Engineer: What is the target, and what is its site like?

Analyst: It is S-adenosylmethionine tRNA ribosyltransferase from Rhodospirillales, or possibly one domain of it. The site spans helices, loops and a strand.

Engineer: Here is the target sequence: MTSDPAEKAILSQLAAAGAHKSICPTEAARALAGNPPGDKWRASLSPIRLAAQRLAKAGRIEILRKGKPVALEDARGVIRLRLPISE

And here is the starting design, a 63-residue minibinder: PSIEEIADSMTNDQVIQFAYDVRNGRVPGYNGTKEAFDILVKYIKKEMEFSDEVIERELKELQ

This is the structural model for those sequences.
């Protein structure tokens, strides 16, 4: 169970998207910020990227680049997030 | 370097800002070019899976 709001935002967005679907980190950042008007949600991007790294390290999500899961050291640039796909 | 190669070195939010800057003539070598902007829009749709509507919403929020 996670109590971290950034981790909760990622997992909630992934649950809403469904199995085998990915999300953009900006979607989770907007949700973490409470969907404010304007660009204030961008302050949540750093917490979201850090939370994504923690979740990926724990095996709770996968970080994708160009459609493929990548290791944490390669999780830079444009990424998407997805629940782990069993089999 | 191609515009796609430049975008490949950027994070999700940086690519959106880059597209905004290109459209508004703020990037040397790409000032005001619709072709460069269209390439970035296609990149965003492919790599971030944004619709045209989402992209325009994001661009309106920048200034």
């Amino acid at each position: 169970m996670t109590s971290d709001p950034a981790e909760k935002a990622i997992l909630s967005q992934l649950a809403a998207a469904g199995a085998h679907k990915s999300i953009c980190p900006t979607e989770a950042a907007r949700a973490l910020a409470g969907n404010p008007p304007g660009d204030k949600w961008r302050a949540s991007l750093s917490p979201i990227r850090l939370a994504a790294q923690r979740l990926a390290k724990a095996g709770r999500i996968e970080i994708l680049r160009k459609g493929k899961p990548v290791a944490l050291e390669d999780a830079r640039g444009v990424i998407r997030l997805r629940l782990p796909i069993s089999e | 370097p191609s515009i796609e190669e430049i975008a490949d070195s950027m994070t999700n939010d940086q690519v959106i800002q880059f597209a905004y800057d290109v459209r508004n003539g703020r990037v040397p070598g790409y000032n005001g070019t619709k072709e460069a902007f269209d390439i970035l829009v296609k990149y965003i749709k492919k790599e971030m899976e944004f619709s045209d509507e989402v992209i325009e919403r994001e661009l309106k929020e920048l200034q």

Analyst: Every structure and every effect on binding here is computed, not measured.

Engineer: I need a binder at least as good as the start. Does the mutant with Glu47→Asp, Glu49→Asp and Arg57→Phe clear that bar?

Analyst: No, it is predicted to fall far short. Originally, binder Glu47 in helix 3 and loop residue Glu49 form salt bridges with target Lys66 and Arg80, while binder Arg57 sits near the like-charged target Arg30. The mutant cannot be placed reliably. Shorter acids may not reach their partners, but no edit is isolated.

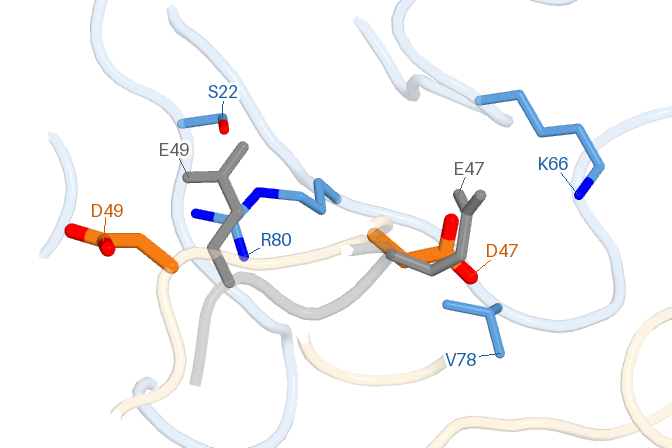
Glu47→Asp and Glu49→Asp are overlaid on the starting pose near target Lys66 and Arg80, with old side chains gray, new ones orange and target residues blue. In every panel, a dashed line is a polar contact in that particular model; some don't hold up in repeat predictions, and the text doesn't count them.

Engineer: Does combining Asn12→Val, Ile16→Tyr and Glu58→Asn raise, lower or preserve binding?

Analyst: It lowers predicted binding. In binder helix 2, Val12 still touches target Cys24 and Val78, but trades Pro25 for Thr26 and loses asparagine's hydrogen bond to the Ile79 backbone. Binder Tyr16 only grazes target Trp41, where isoleucine had no stable contact. Binder Asn58 meets Trp41 and replaces a salt bridge to target Arg30 with a hydrogen bond. Contacts gained elsewhere don't compensate, and the lost backbone bond is one possible cause.

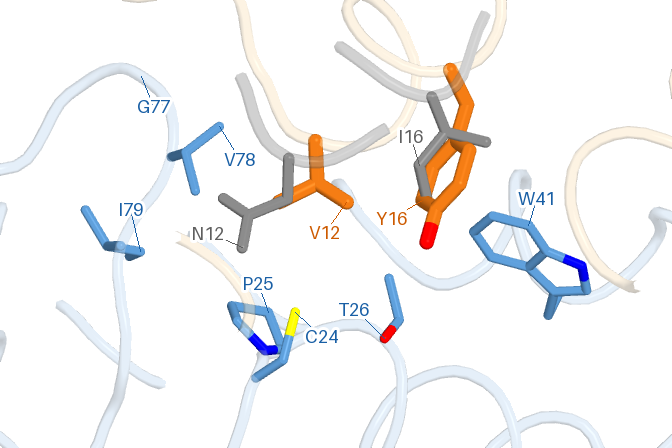
Asn12→Val and Ile16→Tyr are shown with target Cys24, Trp41, Val78 and Ile79.

Engineer: Tell me whether Thr11→Glu raises binding.

Analyst: It doesn't; predicted binding is about flat. This binder loop position goes from brushing target Arg49, Gly77 and Val78 to packing against Arg49 with a salt bridge. The added charge pair brings no evident benefit, so the start remains the current lead.

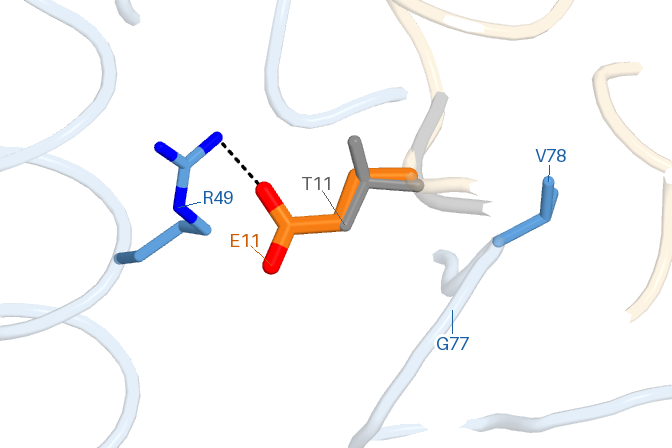
Thr11→Glu is shown beside target Arg49, Gly77 and Val78.

Engineer: Is the mutant with Met48→Gln, Phe50→Met and Glu58→Ala at least as good as the current lead?

Analyst: No, it falls short in the predictions. In the current lead, the Met48 backbone hydrogen-bonds to target Arg80, Phe50 rests on target Cys24, and Glu58 pairs with target Arg30. Alanine cannot keep that pairing, but the mutant's placement is too uncertain for contacts to explain the loss.

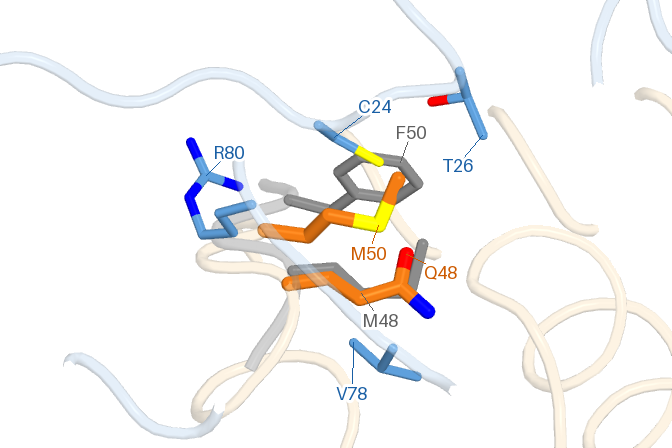
Met48→Gln and Phe50→Met appear with target Cys24, Thr26, Val78 and Arg80.

Engineer: Does Phe50→Tyr strengthen, weaken or preserve binding?

Analyst: It roughly preserves modelled binding. The ring in this binder loop stays against target Cys24, and its new hydroxyl hydrogen-bonds to target Thr26. That bond may only repay the cost of taking the hydroxyl out of water. Phenylalanine stays.

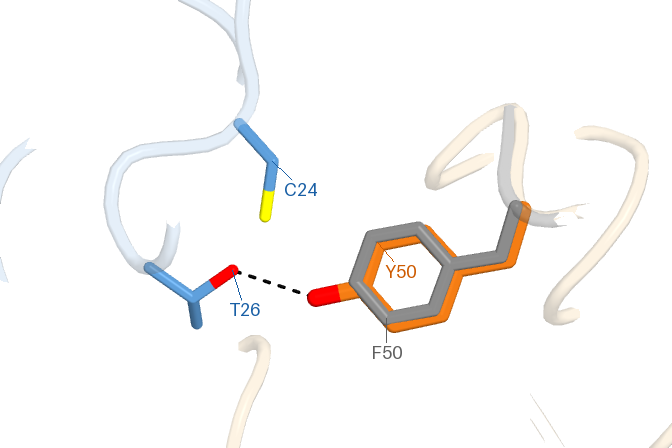
Phe50→Tyr is shown with target Cys24 and Thr26.

Engineer: Does Gln17→Glu raise binding?

Analyst: It does, by prediction. Gln17 in binder helix 2 has no lasting target contact, whereas glutamate lies against target Arg42 and forms a salt bridge. The two side chains are similar in size, so charge is the likely reason. This mutant becomes the current lead.

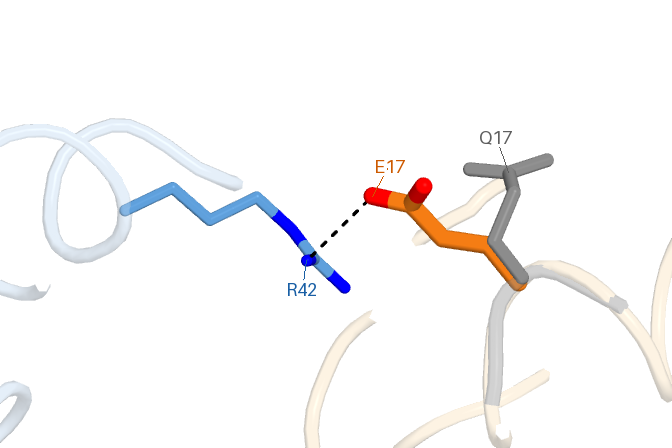
Gln17→Glu is shown beside target Arg42.

Engineer: Can Asp13→Gly at least match that design?

Analyst: No, it is computed to bind less well. Asp13 in binder helix 2 makes a salt bridge with target Arg42 and touches target Leu45. Glycine offers only a backbone hydrogen bond to Arg42. In this design, losing the side chain seems to outweigh a new contact between binder Glu61 and target Gly38.

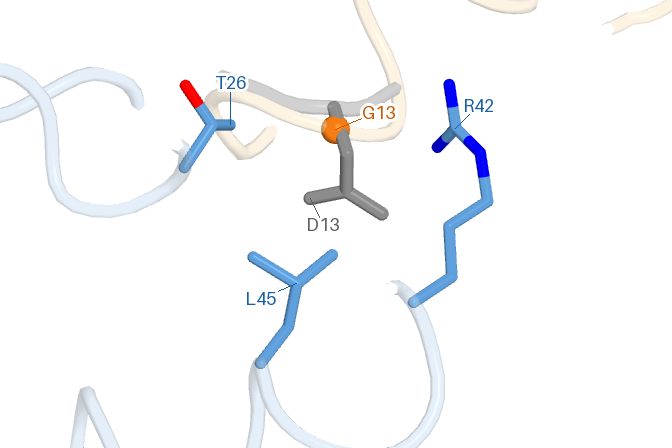
Asp13→Gly appears with target Thr26, Arg42 and Leu45.

Engineer: Which way does binding go with Met10→Thr, Phe50→Arg and Leu62→Ala together?

Analyst: Predicted binding drops sharply. Beforehand, binder Met10 bonds backbone to backbone with target Val78, binder Phe50 covers target Cys24, and binder Leu62 skims target Arg42. No dependable arrangement emerges afterward. Arginine may suit this arginine-rich site poorly, but any of the edits could be responsible.

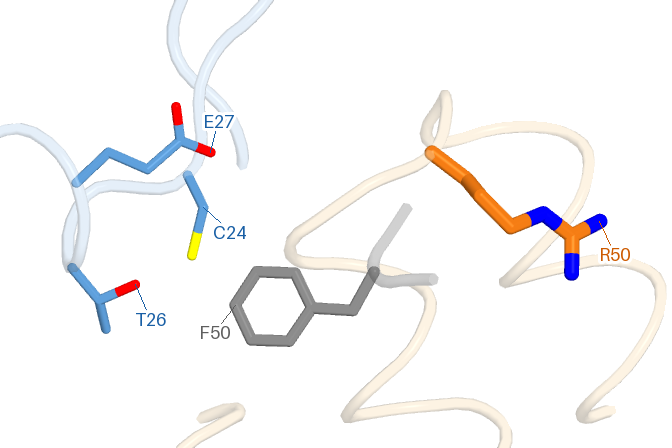
Phe50→Arg is overlaid on the earlier pose near target Cys24, Thr26 and Glu27.

Engineer: Say whether Glu58→Asn alone raises binding.

Analyst: It does in the model, and it is carried forward. In binder helix 4, the salt bridge to target Arg30 becomes a hydrogen bond, and nearby binder Glu61 gains contact with target Gly38. Glu61 already pairs with Arg30, so a second acid may be unnecessary. The earlier mutant containing Asn58 probably suffers from its other edits.

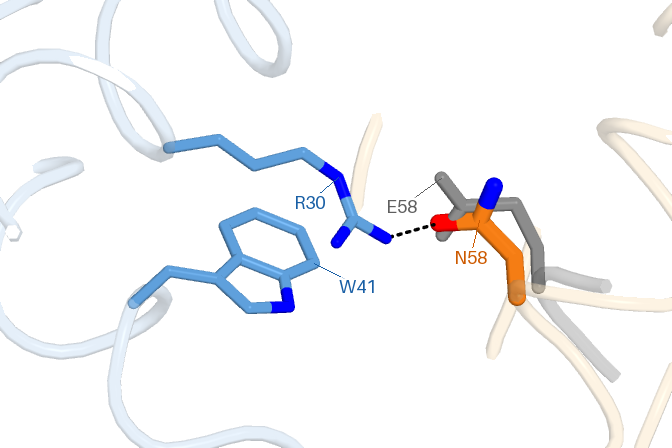
Glu58→Asn is shown with target Arg30 and Trp41.

Engineer: Does Phe50→Val hold up against the current lead?

Analyst: No, its predicted binding is far weaker. Phenylalanine reaches target Cys24, while valine keeps no consistent target contact, probably because it is too short. A new salt bridge from binder Asp8 to target Arg65 doesn't make up the difference.

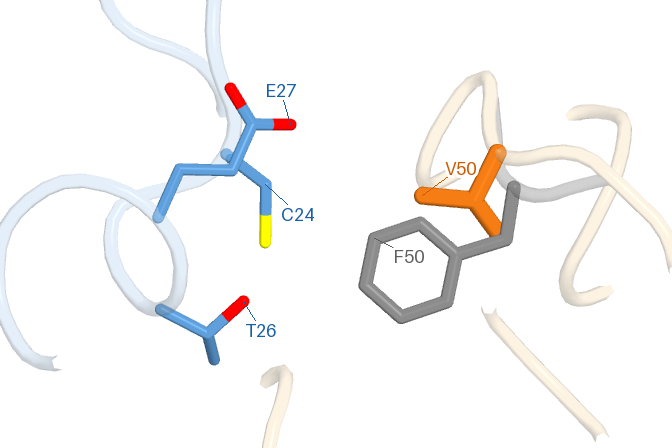
Phe50→Val appears with target Cys24, Thr26 and Glu27.

Engineer: Do Asn12→Glu, Asp13→Glu and Asn58→Met together raise, lower or preserve binding?

Analyst: They raise predicted binding, and all three enter the current lead. Binder Glu12 keeps asparagine's contacts with target Cys24, Pro25, Val78 and Ile79, adding Thr26 and a salt bridge to target Arg49. Binder Glu13 gives up the salt bridge to target Arg42 for a backbone hydrogen bond, and lies against target Trp41, Arg42 and Leu45. Binder Met58 trades the hydrogen bond to target Arg30 for packing against Trp41.

Elsewhere, binder Met48 gains target Cys24 and Val78, binder Glu61 gains target Asp39, and binder Glu17 loses its packing against Arg42. This mutant alone cannot tell us which edit helps.

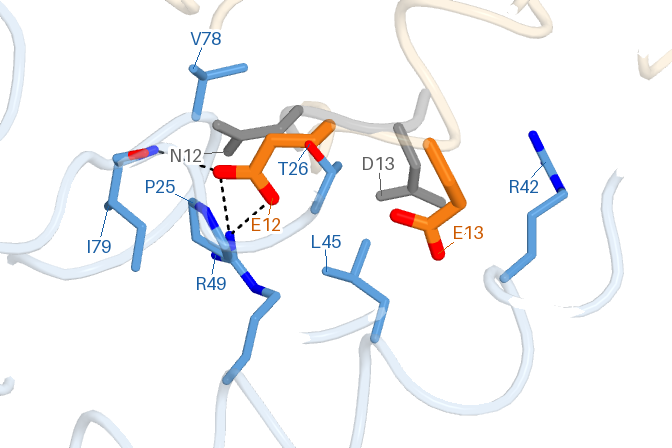
Asn12→Glu and Asp13→Glu are shown with target Thr26, Arg42, Leu45, Arg49 and Ile79.

Engineer: On this background, does Thr11→Glu raise binding?

Analyst: It doesn't; it lowers computed binding. Binder Thr11 already rests against target Arg49. Glutamate adds a salt bridge there and touches target Gly77, while binder Glu61 loses target Asp39. The edit is neutral beside binder Asn12, so with Glu12 present the adjacent acids may repel each other or compete for Arg49.

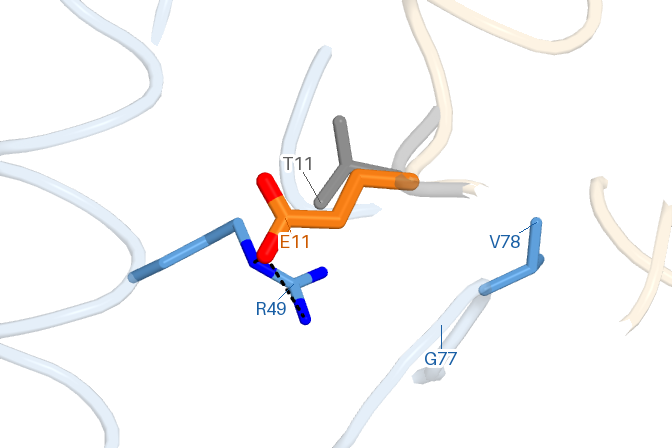
Thr11→Glu appears with target Arg49, Gly77 and Val78.

Engineer: Does the reversal Glu12→Asn clear the bar set by the current lead?

Analyst: No, it is predicted to miss by a wide margin. Asparagine keeps the bond to the target Ile79 backbone but loses target Thr26 and the Arg49 salt bridge. Other packing shifts too, with binder Met48 leaving target Cys24, for example. This isolates Glu12 as important here, plausibly for its charge and reach.

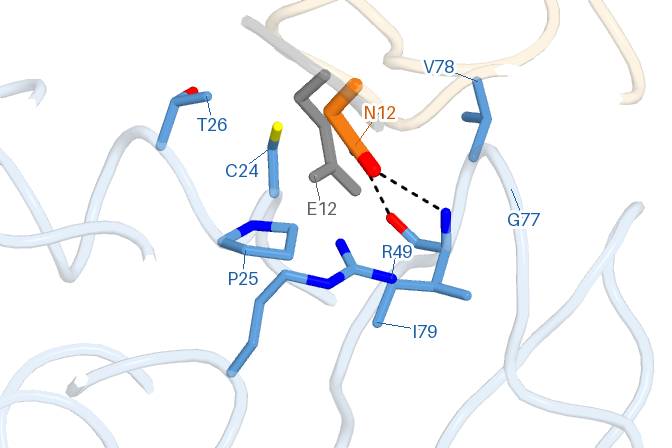
Glu12→Asn is shown with target Cys24, Thr26, Arg49 and Ile79.

Engineer: Does Phe50→Tyr now raise, lower or preserve binding?

Analyst: It greatly lowers modelled binding. Tyrosine again keeps target Cys24 and bonds to target Thr26. This time binder Glu12 loses Thr26, binder Met48 loses Cys24, and binder Asp8 loses its backbone bond to target Arg65. A hydroxyl tolerated in the starting design may crowd the packing that now surrounds it.

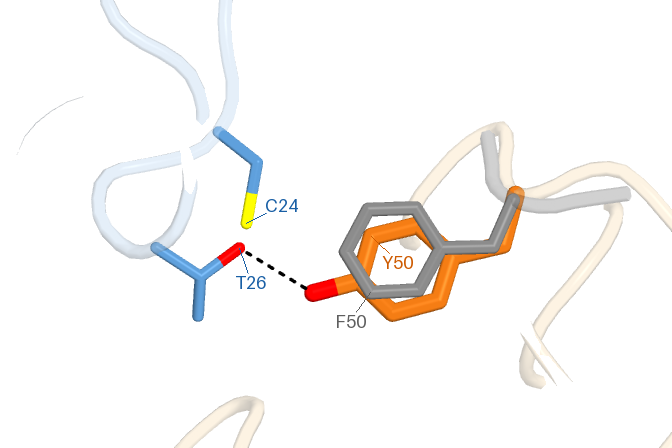
Phe50→Tyr appears beside target Cys24 and Thr26.

Engineer: Tell me whether Thr11→Leu, Glu61→Trp and Leu62→Lys together raise binding.

Analyst: They don't; predicted binding falls steeply. In the current lead, Thr11 meets target Arg49 and Leu62 meets target Arg42. Binder Glu61 pairs with target Arg30, hydrogen-bonds to Trp41 and touches Gly38 and Asp39. The mutant has no trustworthy placement. Removing that acid and putting lysine near an arginine could both hurt, but their effects cannot be separated.

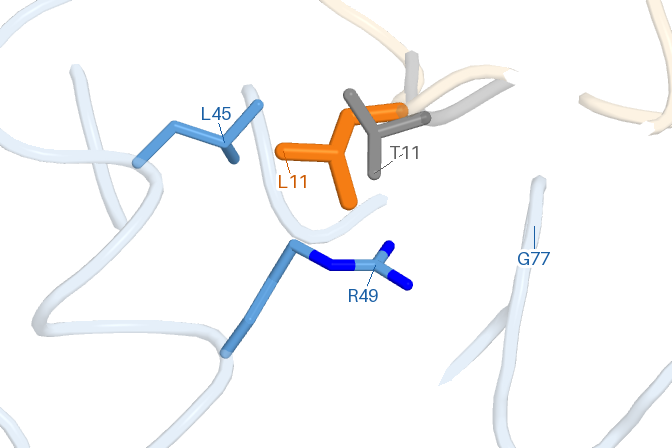
Thr11→Leu is overlaid on the earlier pose near target Leu45, Arg49 and Gly77.

Engineer: Is Glu49→Gln at least as good as the current lead?

Analyst: No, it is expected to bind far more weakly. Glutamine in this binder loop still lies against target Arg80 but cannot form the salt bridge, and binder Met48 loses target Cys24. With the shape nearly unchanged, the missing charge is the likely cause.

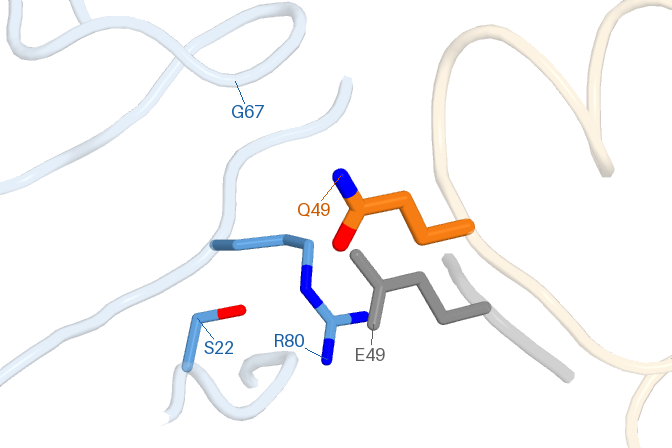
Glu49→Gln is shown with target Ser22, Gly67 and Arg80.

Engineer: Indicate whether Glu13→Gly raises, lowers or preserves binding.

Analyst: It raises predicted binding, and the edit is kept. Glycine retains the backbone hydrogen bond to target Arg42 but sheds the packing against target Trp41, Arg42 and Leu45, and binder Met48 loses target Val78. These contacts don't explain the gain. The earlier, unfavorable glycine edit replaces a salt-bridging aspartate among different neighbors, so the comparisons are not equivalent.

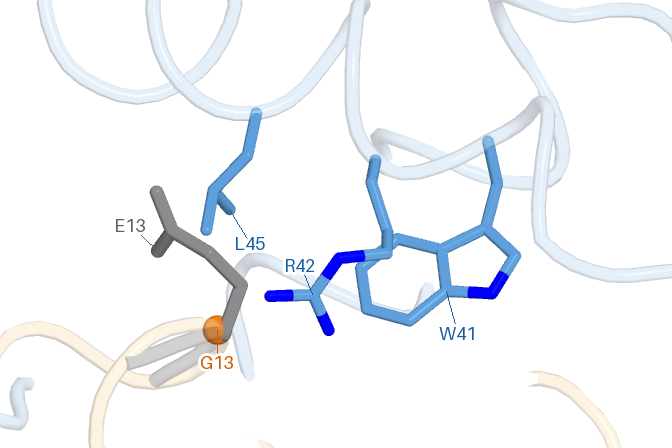
Glu13→Gly appears with target Trp41, Arg42 and Leu45.

Engineer: Does Glu12→Asp raise binding?

Analyst: It doesn't; computed binding is much lower. Aspartate keeps the salt bridge to target Arg49 and the bond to the Ile79 backbone, but no longer touches target Thr26, and binder Glu61 loses target Asp39. Charge alone appears insufficient. Valine touches Thr26 in an earlier, poorer mutant, so glutamate's advantage probably lies in combining reach with polar bonds.

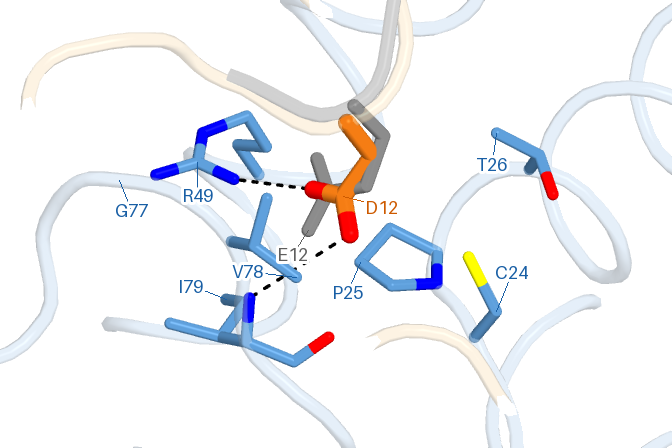
Glu12→Asp is shown with target Pro25, Thr26, Arg49 and Ile79.

Engineer: Which design is best overall?

Analyst: The one carrying Asn12→Glu, Asp13→Gly, Gln17→Glu and Glu58→Met relative to the start. It is predicted to bind far better than the starting design, and its interface is modelled with confidence.

Its sequence is: PSIEEIADSMTEGQVIEFAYDVRNGRVPGYNGTKEAFDILVKYIKKEMEFSDEVIERMLKELQ

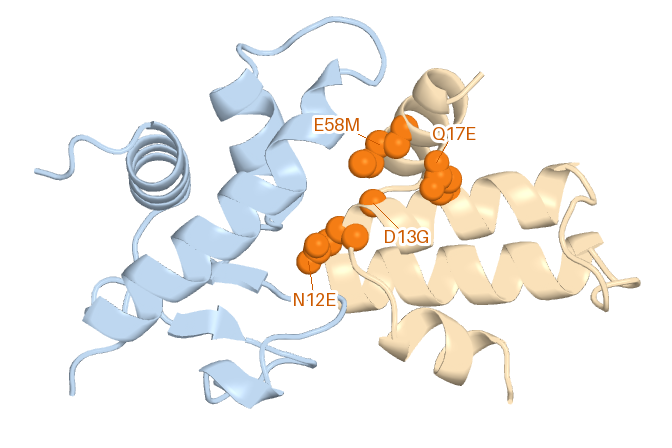
The whole final complex is shown with the target pale blue, the binder pale orange and side chains that differ from the start as orange spheres.

Engineer: What does this target want from a binder?

Analyst: The predictions favor well-placed acids facing its basic residues. The clearest are binder Glu12 at target Arg49, binder Glu17 at target Arg42, and binder Glu49 at target Arg80. They also favor phenylalanine at binder position 50 against target Cys24 and, with Glu12 present, glycine over glutamate at 13. Binder position 58 needs no acid: asparagine improves on glutamate, and methionine fits against target Trp41, though its own contribution is not isolated.

Binder Asp8 and Glu47 pair with target Lys66, binder Glu61 pairs with target Arg30, and the backbones of binder Met10 and Met48 bond to target Val78 and Arg80. These look worth keeping, although none is edited alone.

The predictions disfavor shortening binder Glu12, neutralizing Glu49, putting a second acid at position 11, and replacing Phe50 with valine or, in the later interface, tyrosine. An extra salt bridge or hydrogen bond does not guarantee better predicted binding, and an edit needs judging again whenever its neighbors change.